The target was a heme/steroid binding protein from Arcicella, possibly a single domain of it. Its site combined helical and loop residues, with hydrophobic and aromatic side chains lying among charged ones.

Target sequence: MLKKYSKSQLSLRNGQDRDEIWVAYKGHIYDVTHSRLWRNGKHYEHWAGQDLTDELKDAPHTDKVFEKFVVVGELV

Starting binder, a nanobody: QVQLQESGGGLVQAGGSLRLSCTVSGRDIYDIIVGWFRQAAGKGREFVAAMIAELGLAYHTDSVKGRFTISKDSAKNTMYLQMNSLKPEDTAVYYCAHSLDEFYVEKASVYENWGQGTQVTVSS

Backbone model:
């Protein structure tokens, strides 16, 4: 069973309050800290530390993208 | 400023092959998504293929799967579109473009800078 995090715990992993950049999608939390796309793109300012499930509901390739990142826990 | 330059277009008979190149300056290809789009005369711009170099992910529209392959050469900061088994329906101006949005790679509106385009003409 993966460790469980609250939304407030997730939100601290935004690359500013803490060094980590985490995002949640469909209940899983992914570590995107070292992704060049997250560090260098529009995602960092708006989506770091956030639950992206509703934001990405219409994106056709989201599962394949997140498969490339380590799951660090579950969002509760 | 990101700039993209296509090359490799031309006239080819049906069943033939062409390799398009997209050379990127101003950004490392591992920092971006590179997409290929095409526009046939009188039609809108349609998605062909894209690569998220950082993640090793490639996407192709259904009509080109098995015939077109997107690849990269990191040393030259260049993306390639290898086009095999070309059909007259593939005739179009082909554009490469860059995006920072890995979730909507097929959507032309997320692409920020575009190359000038290269004509591909496939004769029957």
């Amino acid at each position: 069973m993966l460790k469980k995090y609250s939304k407030s715990q997730l939100s601290l992993r935004n690359g500013q309050d803490r060094d980590e950049i985490w995002v949640a999608y469909k209940g899983h939390i992914y570590d995107v800290t070292h992704s060049r796309l997250w560090r260098n793109g529009k995602h960092y300012e708006h989506w770091a530390g956030q639950d992206l499930t509703d934001e990405l509901k219409d994106a056709p390739h989201t599962d394949k993208v997140f498969e490339k990142f380590v799951v660090v826990g579950e969002l509760v | 400023q990101v700039q993209l330059q296509e090359s490799g277009g031309g006239l080819v008979q049906a069943g033939g092959s062409l390799r398009l190149s997209c050379t990127v300056s101003g950004r490392d290809i591992y920092d971006i998504i590179v997409g290929w789009f095409r526009q046939a005369a009188g039609k809108g711009r349609e998605f062909v293929a894209a690569m998220i170099a950082e993640l090793g992910l490639a996407y192709h529209t259904d009509s080109v799967k098995g015939r077109f392959t997107i690849s990269k050469d990191s040393a030259k900061n260049t993306m390639y579109l290898q086009m095999n088994s070309l059909k007259p329906e593939d005739t179009a101006v082909y554009y490469c473009a860059h995006s920072l949005d890995e979730f909507y790679v097929e959507k032309a509106s997320v692409y920020e800078n575009w190359g000038q385009g290269t004509q591909v003409t496939v004769s029957s």

Numbering is sequential along each chain and follows no antibody scheme. All structures and binding effects described here were computed, and none was measured experimentally. Each design made one change to the running best, initially the starting binder.

## Design 1

F to D at position 103 replaced a CDR3 ring that packed against target W38, W47, L56, T62, V65 and F66. This change was expected to weaken the complex greatly and was dropped. No reliable binding pose emerged, probably because a small, charged side chain could neither fill this largely hydrophobic pocket nor tolerate burial.

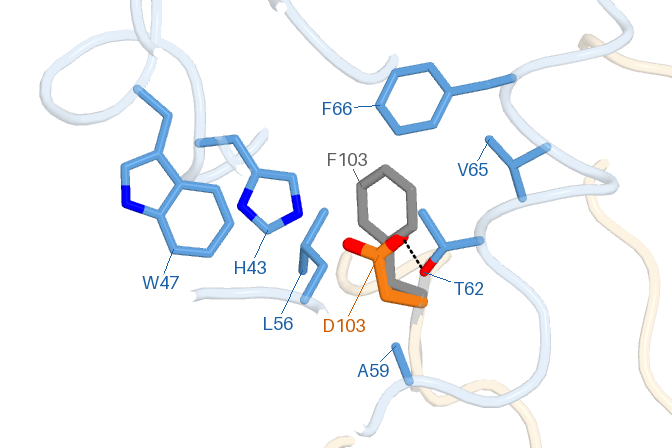
F to D at position 103 near target W47, L56, V65 and F66, with the old side chain gray, the new one orange and target residues blue. Throughout, dashed lines are the polar contacts of just the one model drawn; the text counts only contacts that most of the models share.

## Design 2

E to M at position 102 changed a CDR3 residue that touched target L37 and V65 and hydrogen-bonded to W38 and H43. The variant's predicted affinity increased, and it became the running best. Methionine lay against target L37, W38 and H43 and bonded to H43 through its backbone. A flexible, nonpolar chain likely suited these surroundings better than a carboxylate, which is costly to strip of water.

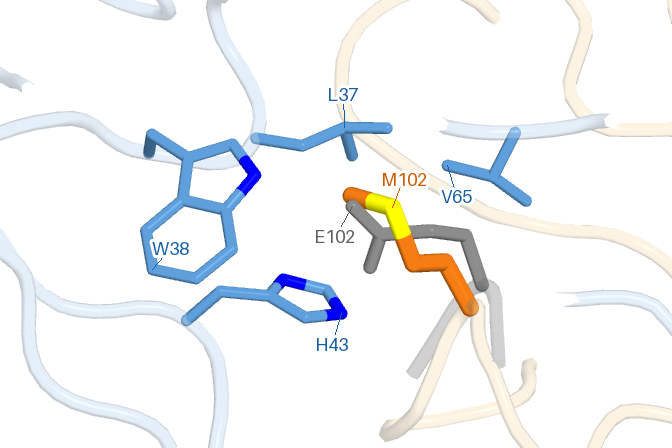
E to M at position 102, with target L37, W38, H43 and V65.

## Design 3

L to I at position 100 altered a CDR3 contact with target Y44. Under this change, predicted affinity went down, so leucine stayed. Isoleucine still met Y44 and added a backbone hydrogen bond to target H43, so the contacts did not explain the decline.

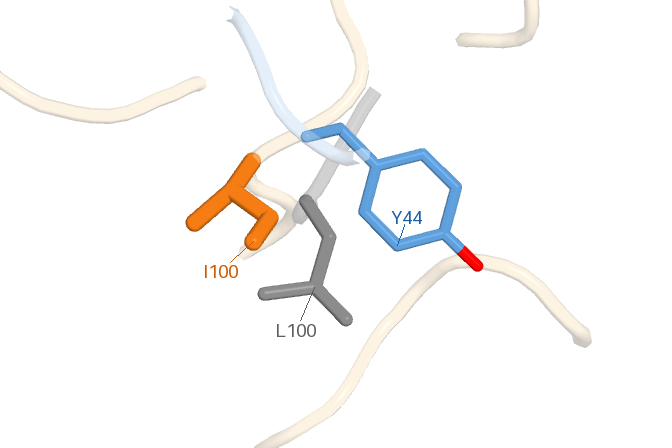
L to I at position 100, with target Y44.

## Design 4

L to P at position 55 replaced a CDR2 residue that rested on target K68 and F69, with a backbone hydrogen bond to K68. The complex was expected to be much weaker, and the change was discarded. Proline kept the packing but not the bond, and binder E54 lost hydrogen bonds to target S35 and R36. The rigid ring may have distorted the loop.

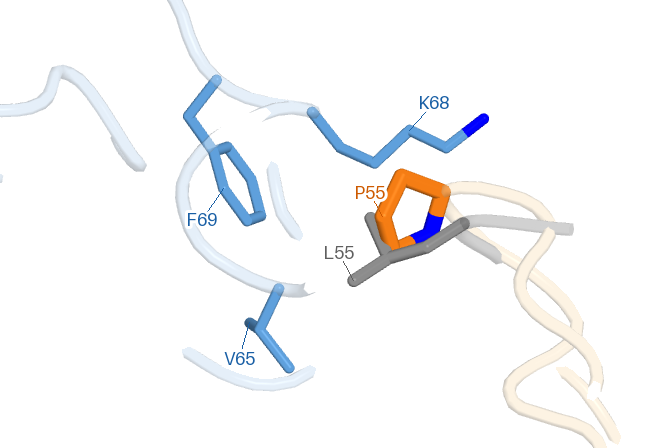
L to P at position 55, with target V65, K68 and F69.

## Design 5

I to N at position 52 changed a CDR2 residue that grazed target L37 and V65. The variant's predicted affinity decreased, and isoleucine was retained. Asparagine only brushed L37. Its polar amide may have suited this nonpolar edge poorly, or given the loop less support.

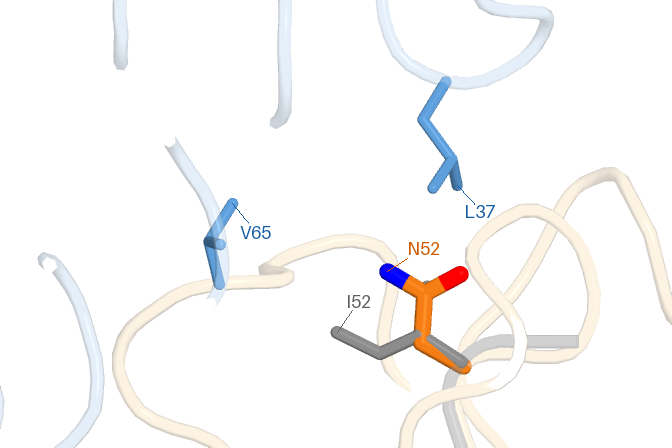
I to N at position 52, with target L37 and V65.

## Design 6

E to R at position 54 reversed the charge of a CDR2 residue that lay along target S35, R36 and L37, hydrogen-bonding to S35 and the backbone of the other two. Predicted affinity went down sharply, and the change was rejected. Arginine lost those bonds and sat close to target R36, where like charges probably repelled. Binder D28 and Y30 also lost contact with R36.

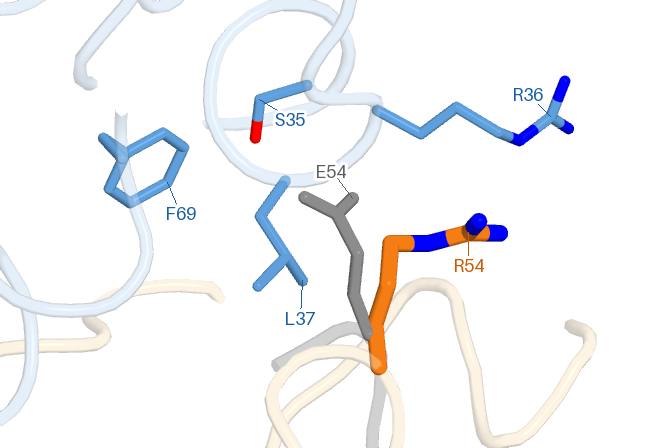
E to R at position 54, with target S35, R36 and L37.

## Design 7

Y to V at position 30 removed a CDR1 ring that leaned on target R36. This change was expected to strengthen the complex and joined M102 in the running best. Valine made no lasting target contact. Binder D28 lost its salt bridge to R36, while binder Y104 gained packing on target L56. The ring was evidently dispensable, but the contacts gave no clear reason for the gain.

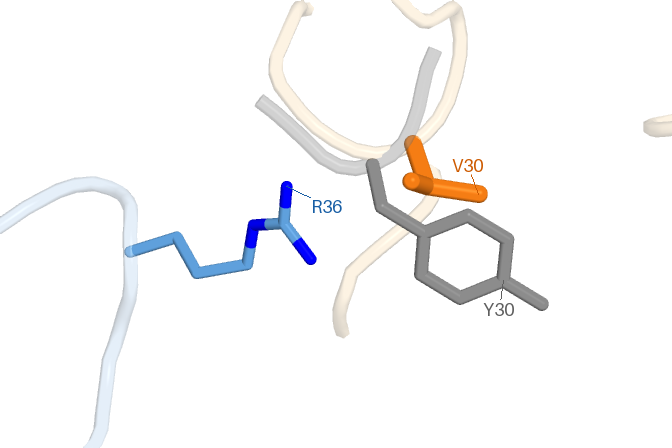
Y to V at position 30, with target R36.

## Design 8

L to I at position 55 changed the branching of the side chain on target K68 and F69. Predicted affinity was roughly maintained, and the running best kept leucine. Isoleucine preserved both packing contacts without the backbone bond to K68. This suggested that nonpolar packing mattered more than that bond, whose loss alone was unlikely to explain the proline result.

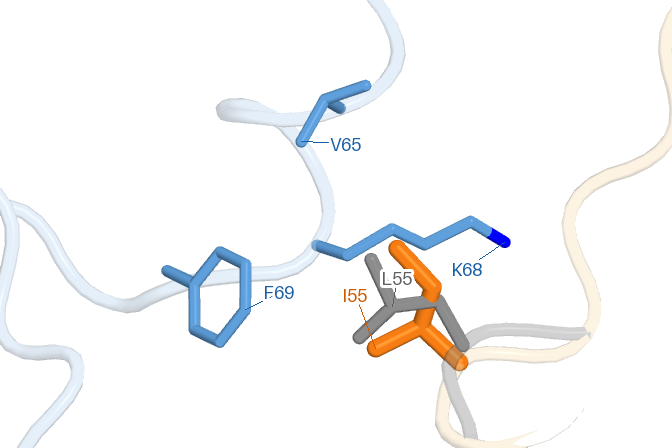
L to I at position 55, with target V65, K68 and F69.

## Design 9

E to D at position 54 shortened the acid bonded to target S35, R36 and L37. Under this change, predicted affinity fell, so glutamate remained. Aspartate held the bonds to S35 and the R36 backbone but missed the L37 backbone. Together with the arginine result, this implied that both charge and reach mattered.

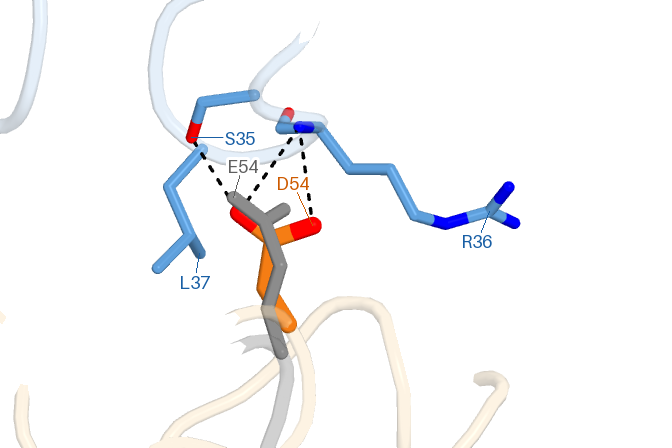
E to D at position 54, with target S35, R36 and L37.

## Design 10

L to D at position 55 put an acid where leucine had covered target K68 and F69. The change was expected to weaken the complex and was not kept. Aspartate formed a salt bridge with K68 but lost F69, and binder E54 lost contact with target L37. The ion pair apparently did not repay the lost hydrophobic packing.

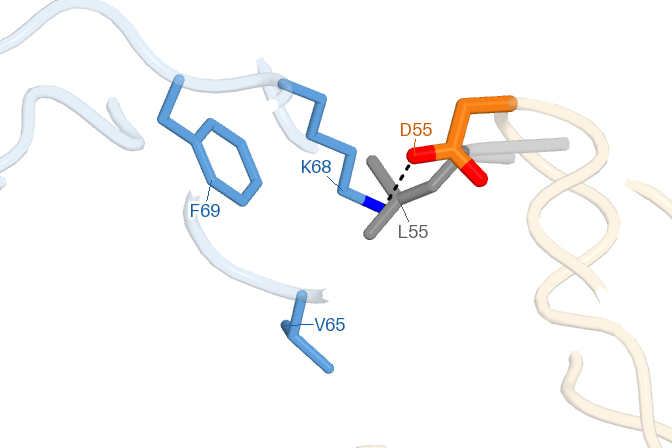
L to D at position 55, with target V65, K68 and F69.

## Design 11

Y to R at position 59 replaced a CDR2 ring lying against target H61. The variant's predicted affinity decreased steeply, and tyrosine stayed. Arginine still touched H61 and added a hydrogen bond to it. An aromatic ring may have fitted the histidine better, or the positive charge may have been unfavorable near target K64.

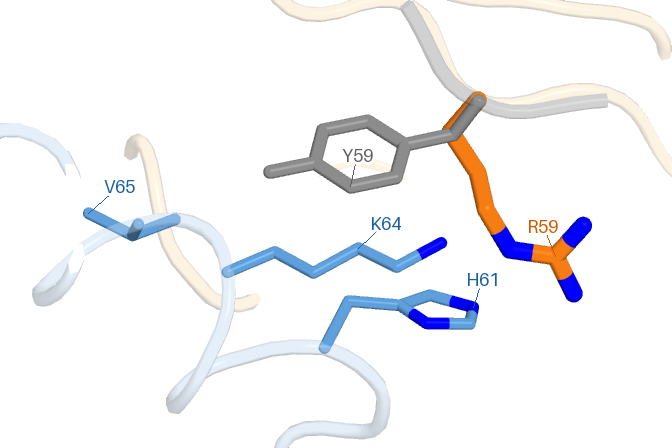
Y to R at position 59, with target H61, K64 and V65.

## Design 12

E to M at position 106 changed a CDR3 residue that hydrogen-bonded to target H61. Predicted affinity went down substantially, and the change was dropped. Methionine merely packed on H61, and binder L100, D101 and Y104 lost packing on target Y44, H46 and L56, respectively. Glutamate may therefore have helped position the wider loop.

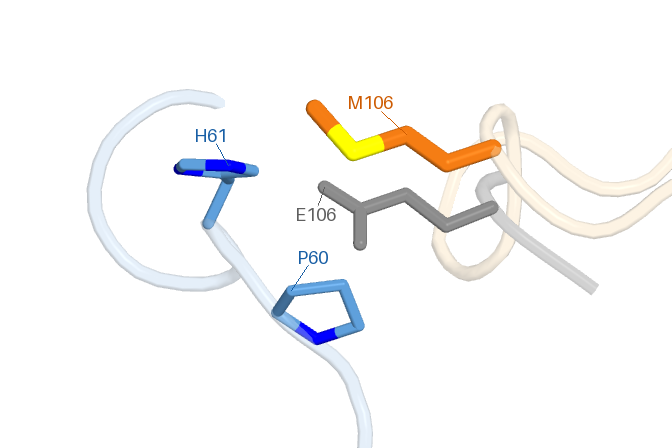
E to M at position 106, with target P60 and H61.

## Design 13

Y to L at position 104 replaced a CDR3 residue that spanned target L56, D58 and A59 and hydrogen-bonded to the E55 backbone. A far weaker complex was expected, so tyrosine was retained. Leucine reached only A59, probably because it lacked both the broad ring and the hydroxyl needed to engage this stretch.

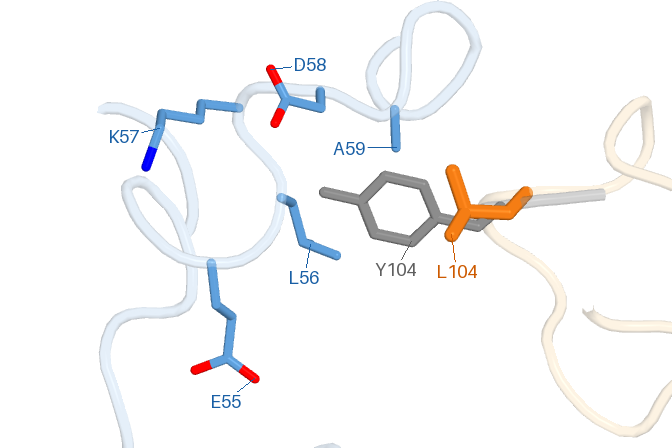
Y to L at position 104, with target E55, L56, D58 and A59.

## Design 14

L to V at position 57 shortened a CDR2 side chain that touched target V65 and K68. The variant's predicted affinity increased, and it became the running best, carrying M102 and V30. Valine met target K64 and K68, while binder I33, I52 and Y59 gained contacts with target L37, H61 and P60, respectively. The smaller residue may have let the binder settle closer. Binder E106 lost its bond to H61, suggesting that this bond was not essential in itself.

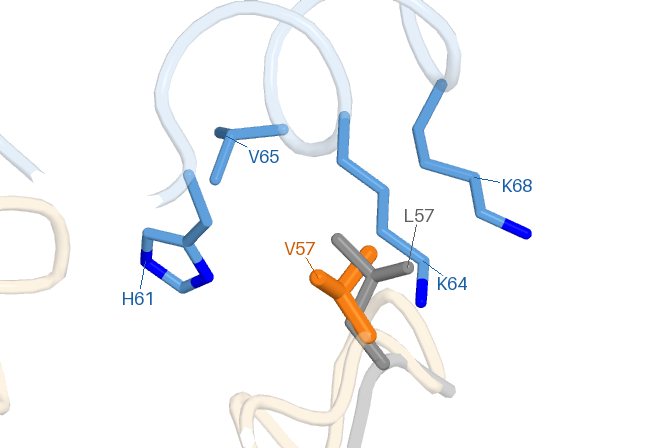
L to V at position 57, with target H61, K64, V65 and K68.

## Design 15

L to I at position 100 revisited the contact with target Y44, now with V30 and V57 present. Predicted affinity went down markedly, and leucine stayed. Isoleucine still touched Y44, but the contacts just gained by binder I33, I52 and Y59 disappeared. Branching next to the backbone may have disturbed how CDR3 sat.

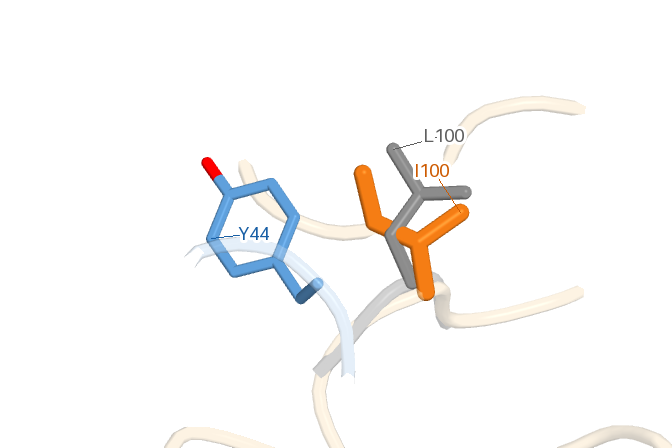
L to I at position 100 in the updated binder, with target Y44.

## Design 16

L to Y at position 100 substituted an aromatic ring for the leucine on target Y44. This change was expected to weaken the complex severely and was discarded. Tyrosine packed on Y44 and made a backbone hydrogen bond to target H43, but the same binder I33, I52 and Y59 contacts were lost. As with isoleucine, touching Y44 was not enough, which pointed to a preference for leucine's shape.

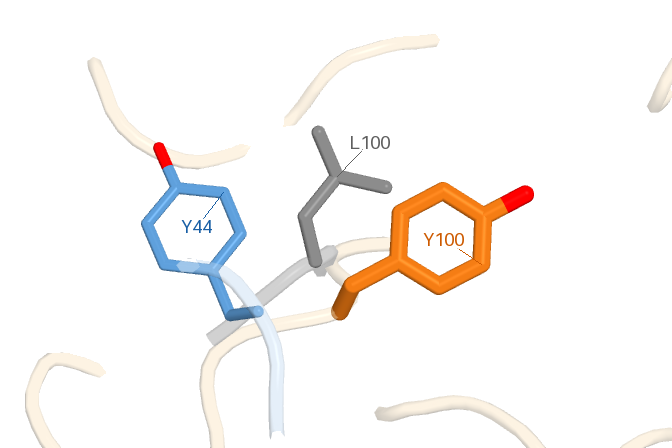
L to Y at position 100, with target Y44.

## Design 17

V to A at position 110 trimmed another CDR3 residue resting on target Y44. The variant's predicted affinity decreased greatly, and valine was kept. Alanine made no stable target contact, and the binder I33, I52 and Y59 contacts again vanished. A methyl group was probably too short to help binder L100 cover Y44.

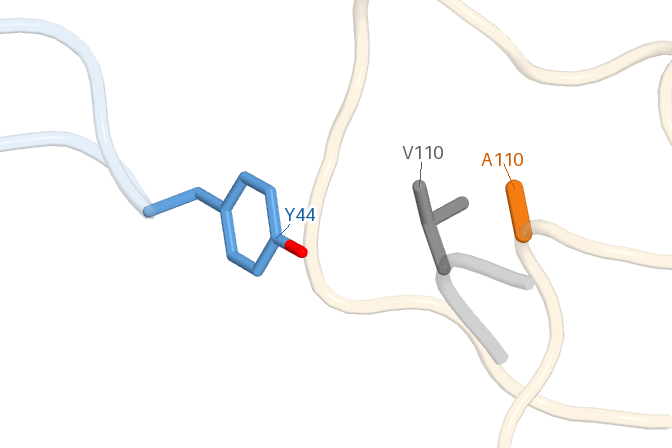
V to A at position 110, with target Y44.

## Overall result

Design 14 was the best overall, combining E to M at position 102, Y to V at position 30 and L to V at position 57. Its interface was modelled with confidence, and it was predicted to bind far better than the starting binder.

Final sequence: QVQLQESGGGLVQAGGSLRLSCTVSGRDIVDIIVGWFRQAAGKGREFVAAMIAELGVAYHTDSVKGRFTISKDSAKNTMYLQMNSLKPEDTAVYYCAHSLDMFYVEKASVYENWGQGTQVTVSS

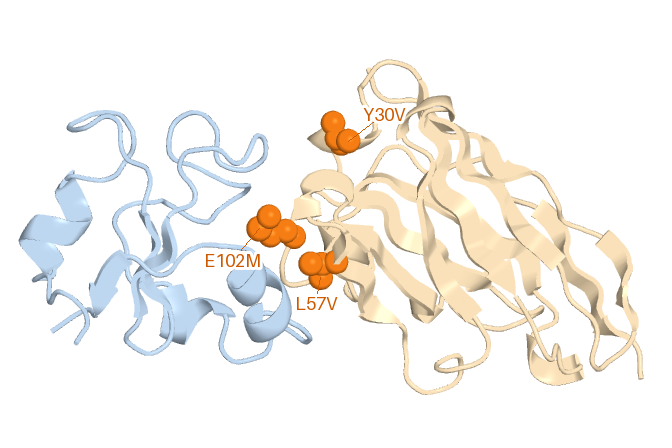
The final complex, with the target pale blue, the binder pale orange and the changed side chains shown as orange spheres.

In CDR3, the predictions favored a large hydrophobic residue at position 103, with phenylalanine contacting target W38, L56, V65 and F66. They also favored methionine at 102 against target L37, W38 and H43, tyrosine at 104 along target E55 to A59, leucine at 100 and valine at 110 on target Y44, and glutamate at 106 near target P60 and H61.

In CDR2, they favored a full-length glutamate at 54 for target S35 to L37, leucine or isoleucine at 55 on target K68 and F69, a compact valine at 57, and isoleucine at 52 and tyrosine at 59 beside target H61. CDR1 position 30 did better with valine and needed no target contact.

The predictions argued against an acid at binder positions 55, 102 or 103, arginine at 54 or 59, proline at 55, and smaller side chains at 104 or 110. An added hydrogen bond or salt bridge did not reliably make up for replacing a well-fitted hydrophobic or aromatic side chain.